# Side-chain changes in a minibinder against an acyl-CoA thioester hydrolase

The site on this acyl-CoA thioester hydrolase, from the Terrabacteria group, posed a mixed chemical problem. An exposed strand offered backbone hydrogen bonds, while its side chains, an adjacent helix and nearby loops placed nonpolar surface beside polar and charged groups.

Target sequence: MFETIIHPRVSETDAVGHINNTVVPVWFEAGRRDFFAIFGPPEDFSQWRMIVAGFTVNFEHELTYPAPVTVRTWVERVGNSSLTLHEELHQHGTRCATGRTTYVNVNPATKRSEPLSDAVRLELARHQFDGDHAQHESTAHP

Starting 64-residue minibinder: HRYRLEVRVRYRDKADPSVILTAVAVAEYPETVSATDVLIALLNQFSGISQRDVTIEARNTRID

Folding the sequences together gives this model.
Amino acid sequence: MFETIIHPRVSETDAVGHINNTVVPVWFEAGRRDFFAIFGPPEDFSQWRMIVAGFTVNFEHELTYPAPVTVRTWVERVGNSSLTLHEELHQHGTRCATGRTTYVNVNPATKRSEPLSDAVRLELARHQFDGDHAQHESTAHP
Amino acid sequence: HRYRLEVRVRYRDKADPSVILTAVAVAEYPETVSATDVLIALLNQFSGISQRDVTIEARNTRID
């Protein structure tokens, strides 16, 4: 499991002090920092592999300023060339949002998807989420 | 390379909270732009969405 502490900014609030829904994807992305580092040097964007294929966010409780928010990130499923993260936002001990994000592993030179390496699979297994979600391909059908 | 981001938001109608509405927004963007930034821009089209009882779904597809 990856854990990140976020300190909300006043500019991230609406007129009544609630965090804008548009901020939540940014905070989930901040919680992926150490996850992204598994795939290569984080400062070298020319070597970046993780391409988002989709995500879902469910808002369960309002988030507020200024109390800190804890972002928790797990690996939910590992496919051949893709993976899914389970993500949570917590404030005041309450889970306020849940997310699921799918990434495809793309070769930075060819721009084609490629299998996750055994070394990467081993590292991802250390962050396993024990959930009940059914496995699903990210392929669209009409 | 270029991508298409489709965002679907399910939310409660402000006038009648027993009604669930779906809004859809789509953008095409080059790989040099962050998908998160495009998502934020699309979500800003749905101003006034409450943080309670809302679901956001997004799908990002390479188009070239």

All structures and binding effects described here were predicted by a model, not observed in experiments. Each candidate carried one change and was compared with the reference, the best design up to that point, initially the starting sequence.

1. I40E, in the binder's helix, gave a predicted loss. Isoleucine had rested against target V26, whereas the glutamate candidate could not be placed reliably on the target. A negative charge was probably costly beside this nonpolar side chain.

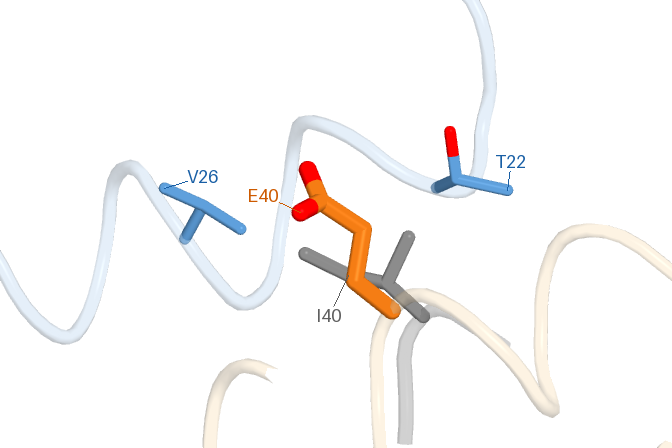
I40E is shown with the old side chain in gray, the new one in orange, and target T22 and V26 in blue. Dashes in these pictures mark polar contacts in a single prediction; only those that persist from model to model count as bonds in the text.

2. I40H, at the same position, produced a large predicted gain and became the reference. Histidine kept the contact with target V26, while binder L43 and I56 replaced L39 against target P25. The ring may have improved how the helix sat, although the contacts did not establish why.

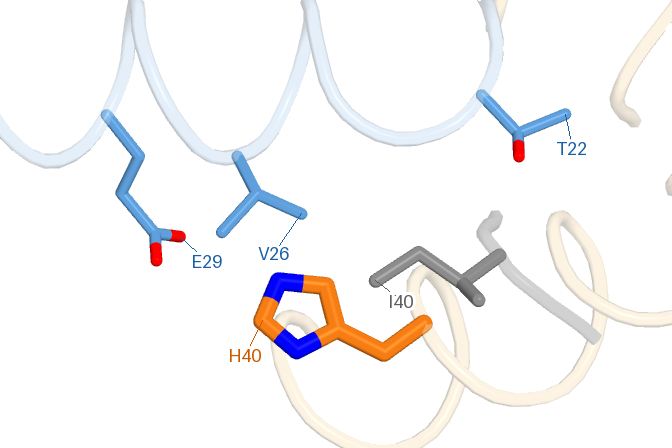
I40H is shown with target T22, V26 and E29.

3. With A58Y, in the binder's third strand, the candidate was expected to be a much weaker binder. Alanine had touched target F55 and paired with its backbone. Tyrosine left no dependable binding arrangement, suggesting too little room for a ring.

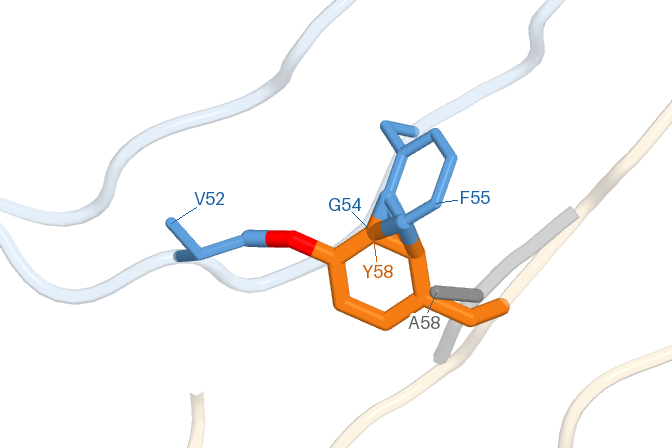
A58Y appears beside target V52, G54 and F55.

4. I56V, also in the third strand, brought a large predicted loss. Isoleucine had contacted target T22, P25, F55 and F59 while pairing with the backbone of target V57. With valine the binder's placement became uncertain, perhaps because the shorter side chain could not bridge the target's helix and strand.

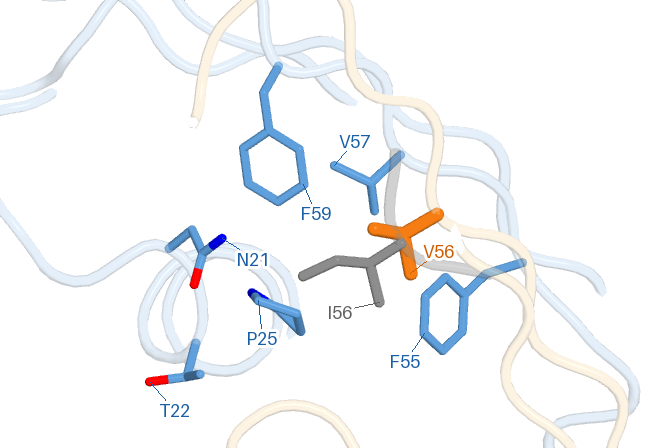
I56V is shown among target T22, P25, F55, V57 and F59.

5. A large predicted loss followed L39Q in the binder's helix. Leucine had lain against target F55, and no reliable complex emerged with glutamine. A polar amide was probably a poor substitute for hydrocarbon beside that ring.

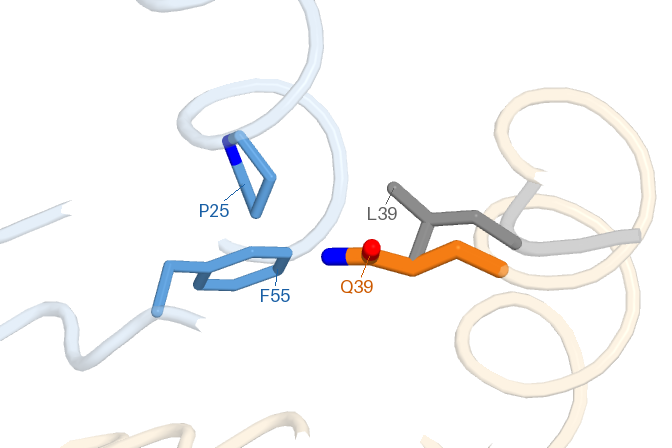
L39Q is laid onto the earlier design's pose, with target P25 and F55.

6. The helix change A35Y was expected to make a much stronger binder and was carried forward. Alanine had only grazed target V52, whereas tyrosine settled against it. Better coverage of this nonpolar residue apparently outweighed the lost hydrogen bond between binder T36 and target E29.

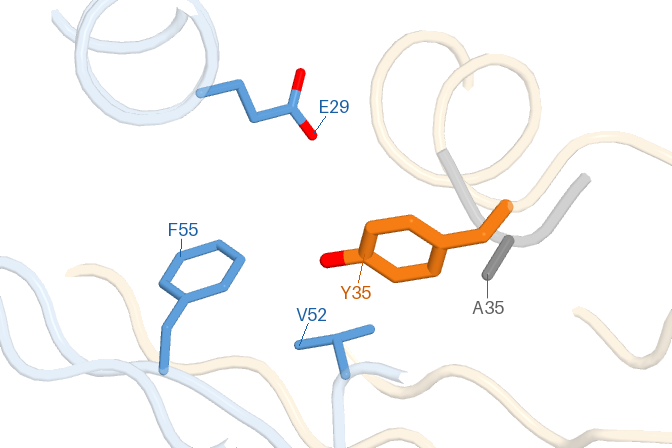
A35Y is shown with target E29, V52 and F55.

7. Y35G resulted in a large predicted loss. Glycine made no lasting contact with target V52, and binder I56 and E57 lost their contacts with target F55 and T56, respectively. Binder T36 regained its bond to target E29, which evidently did not compensate.

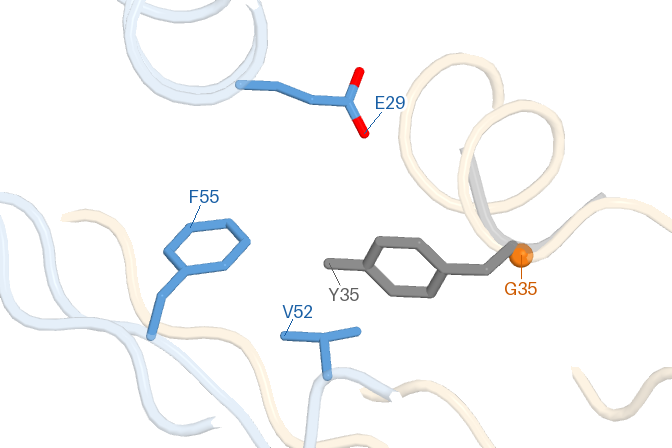
Y35G appears with target E29, V52 and F55.

8. N60F, in the third strand, gave a large predicted loss. Phenylalanine kept the backbone pairing with target A53 and touched target V52 through F55, but lacked asparagine's hydrogen bond to the backbone of target V52. Binder I56 also lost contact with target P25 and F55. Either loss may have outweighed the added nonpolar contact.

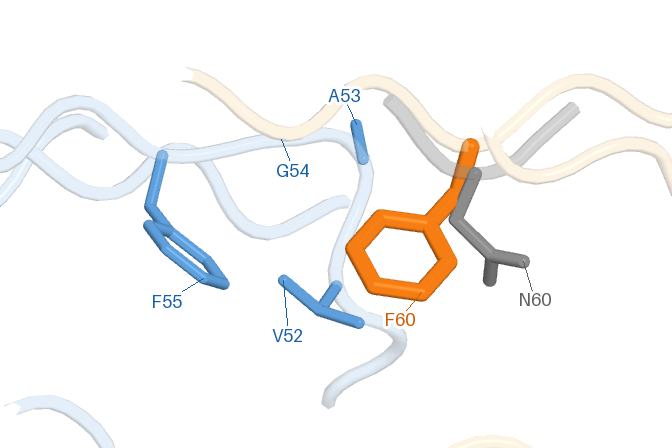
N60F is shown along target V52, A53, G54 and F55.

9. Q51I, in the loop before the third strand, left predicted binding essentially unchanged and was not retained. Glutamine had only brushed target N21 in this reference, and isoleucine was similarly marginal near target D14, H18 and E62. Neither seemed to contribute much.

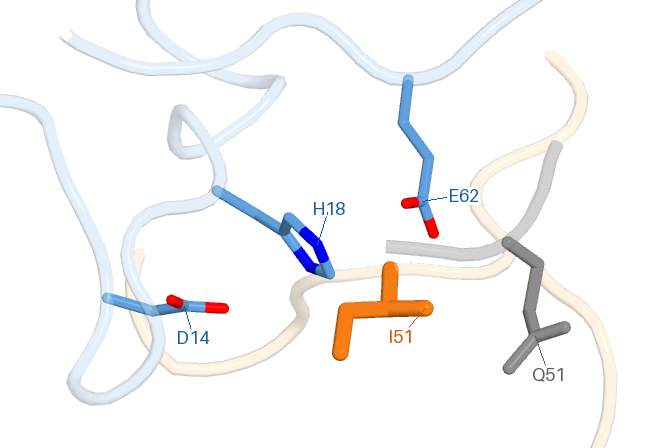
Q51I appears near target D14, H18 and E62.

10. The I56H candidate was expected to be a much weaker binder. Isoleucine's contacts with target P25, F55 and F59 disappeared, as did its backbone bond to target V57, and the binder shifted. A flat, polar ring probably fitted poorly into this nonpolar space.

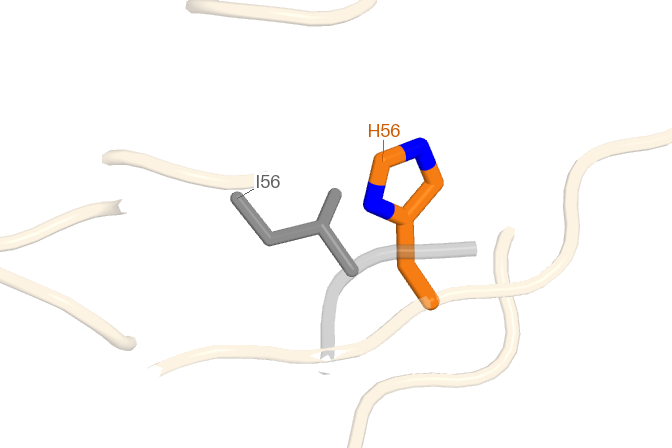
I56H is shown with the old binder laid onto the new pose.

11. Y35L led to a large predicted loss. Leucine still reached target V52, but binder L43 and I56 lost contact with target P25, and I56 also with target F55, despite new contacts elsewhere. Together with alanine and glycine, this suggested that tyrosine's size and shape helped seat the wider interface.

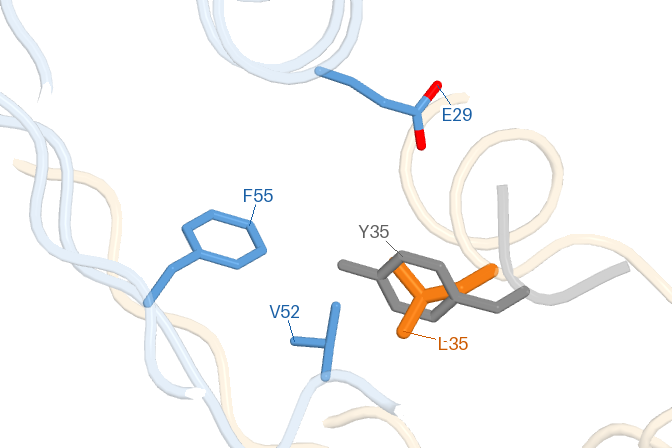
Y35L is shown beside target E29, V52 and F55.

12. For A58W, the outcome was a large predicted loss. Alanine's close fit against target F55 gave way to a complex that could not be modelled with any certainty. As with tyrosine, the bulk probably obstructed strand pairing.

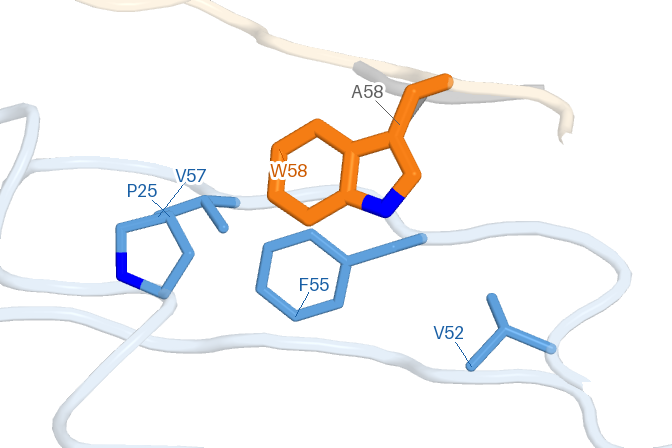
A58W appears among target P25, V52, F55 and V57.

13. D53L, just before the third strand, yielded a predicted gain and became the reference. Aspartate had scarcely reached target F59, whereas leucine lay against both F59 and target N21, plausibly suiting the aromatic surface better than a charge did. Binder Q51 gained a hydrogen bond to the backbone of target I19, while binder R62 lost one to that of target K111.

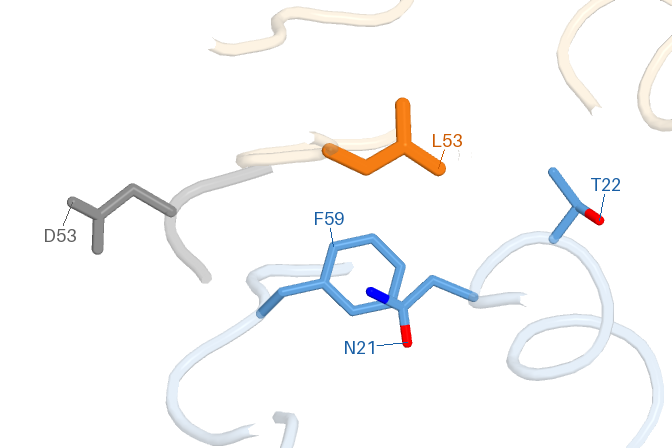
D53L is shown with target N21, T22 and F59, with the old binder laid onto the new pose.

14. Y3F, in the first strand, made no appreciable difference to predicted binding, so the reference stood. Tyrosine had only skimmed target I51, and phenylalanine held no persistent contact. The hydroxyl appeared dispensable at this peripheral position.

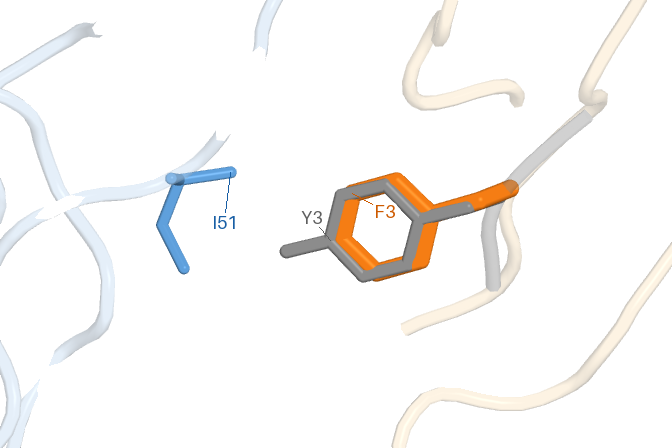
Y3F appears near target I51.

15. L43S, in the helix, was expected to give a much weaker binder. Serine lost leucine's contact with target P25, and binder L39 and H40 came away from target F55 and V26, respectively. Although binder Y35 now reached target P25, the small polar residue apparently left the helix poorly supported.

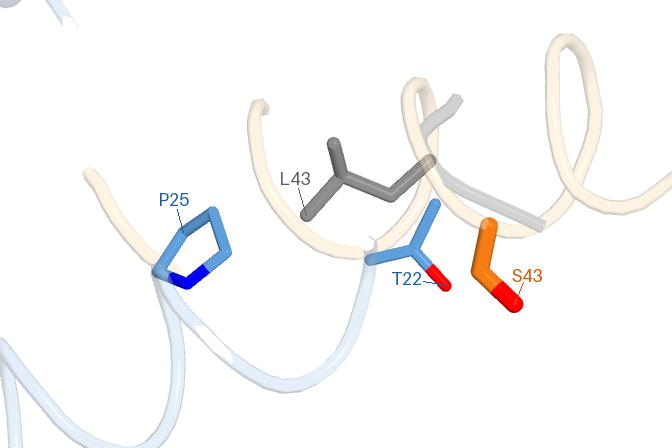
L43S is shown with target T22 and P25.

16. The loop change S47R was about neutral for predicted binding and was not kept. Serine had lightly touched target T22, while the longer arginine lay against target N20. That contact may have been too exposed to add much.

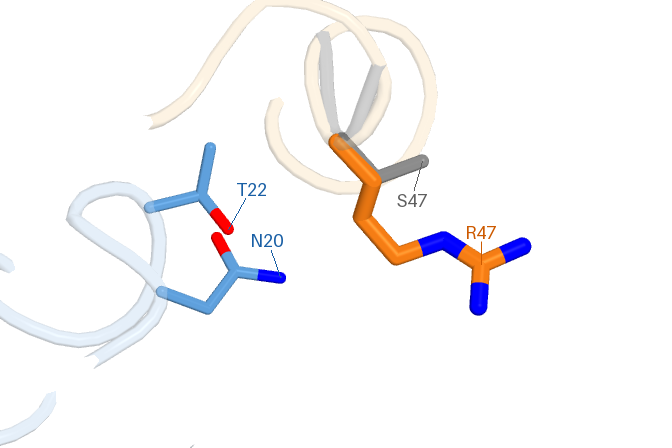
S47R appears beside target N20 and T22.

17. Predicted binding stayed level with H1M, at the binder's amino terminus, and histidine was retained. Methionine preserved the contact with target K111 and added target V106, while binder E31 formed a salt bridge with target K111. The contacts did not explain why these additions brought no benefit.

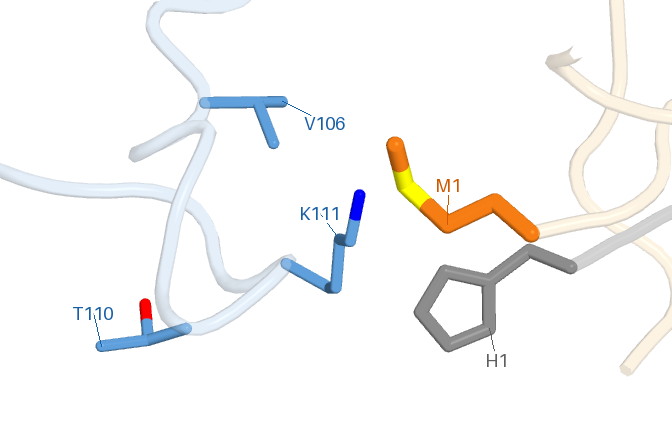
H1M is shown with target V106, T110 and K111.

18. The L53V candidate was expected to bind about as well as the reference, which kept leucine. Valine maintained contact with target F59 and formed a backbone hydrogen bond to target N21, as binder S50 lost one. Either aliphatic side chain seemed sufficient here.

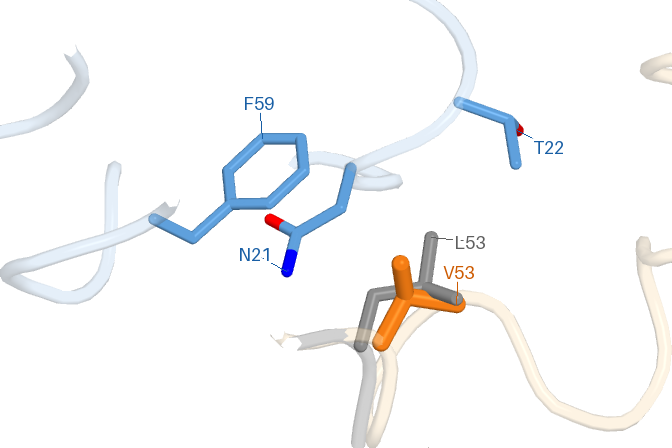
L53V appears with target N21, T22 and F59.

19. Q51E produced neither a predicted gain nor a loss and was not adopted. In this reference, glutamine touched target H18 and hydrogen-bonded to target D14 and the backbone of target I19. Glutamate instead placed a negative charge near that of D14. Solvent exposure may have softened the repulsion, but the contacts alone did not explain this tolerance.

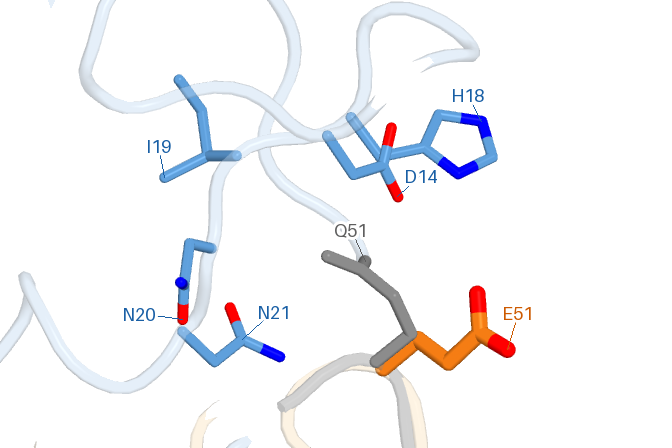
Q51E is shown among target D14, H18, I19, N20 and N21.

The best design combined I40H, A35Y and D53L. Its interface was modelled with confidence, and it was expected to be a much stronger binder than the starting design.

Final sequence: HRYRLEVRVRYRDKADPSVILTAVAVAEYPETVSYTDVLHALLNQFSGISQRLVTIEARNTRID

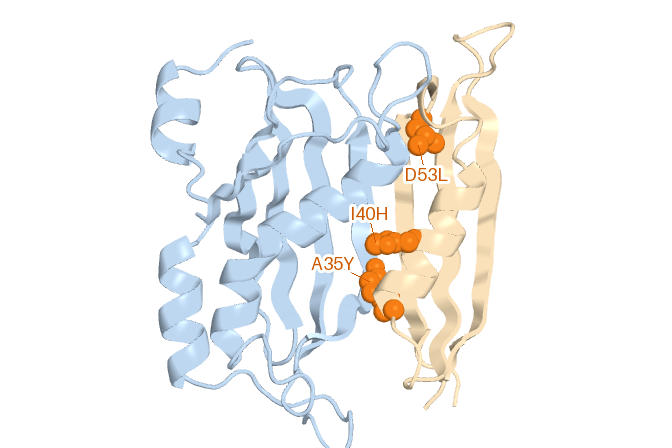
The final complex is shown with the target in pale blue, the binder in pale orange and the side chains that differ from the start as orange spheres.

Overall, the predictions favored a binder strand paired with the backbone of target A53, F55, V57 and F59, beside a helix covering the adjacent nonpolar surface. On the binder's helix, they favored tyrosine at 35 against target V52, histidine at 40 against target V26, and leucines at 39 and 43 against target F55 and P25. In and near the binder's strand, they favored leucine or valine at 53 beside target F59, isoleucine at 56 between the target's helix and strand, a small alanine at 58, and a hydrogen-bonding asparagine at 60.

Binder positions 1, 3, 47 and 51 tolerated the changes tried without benefiting from them. The predictions disfavored acidic residues at binder positions 40 and 53, polar replacements at 39, 43 and 56, smaller side chains at 35 and 56, and aromatic bulk at 58 and 60.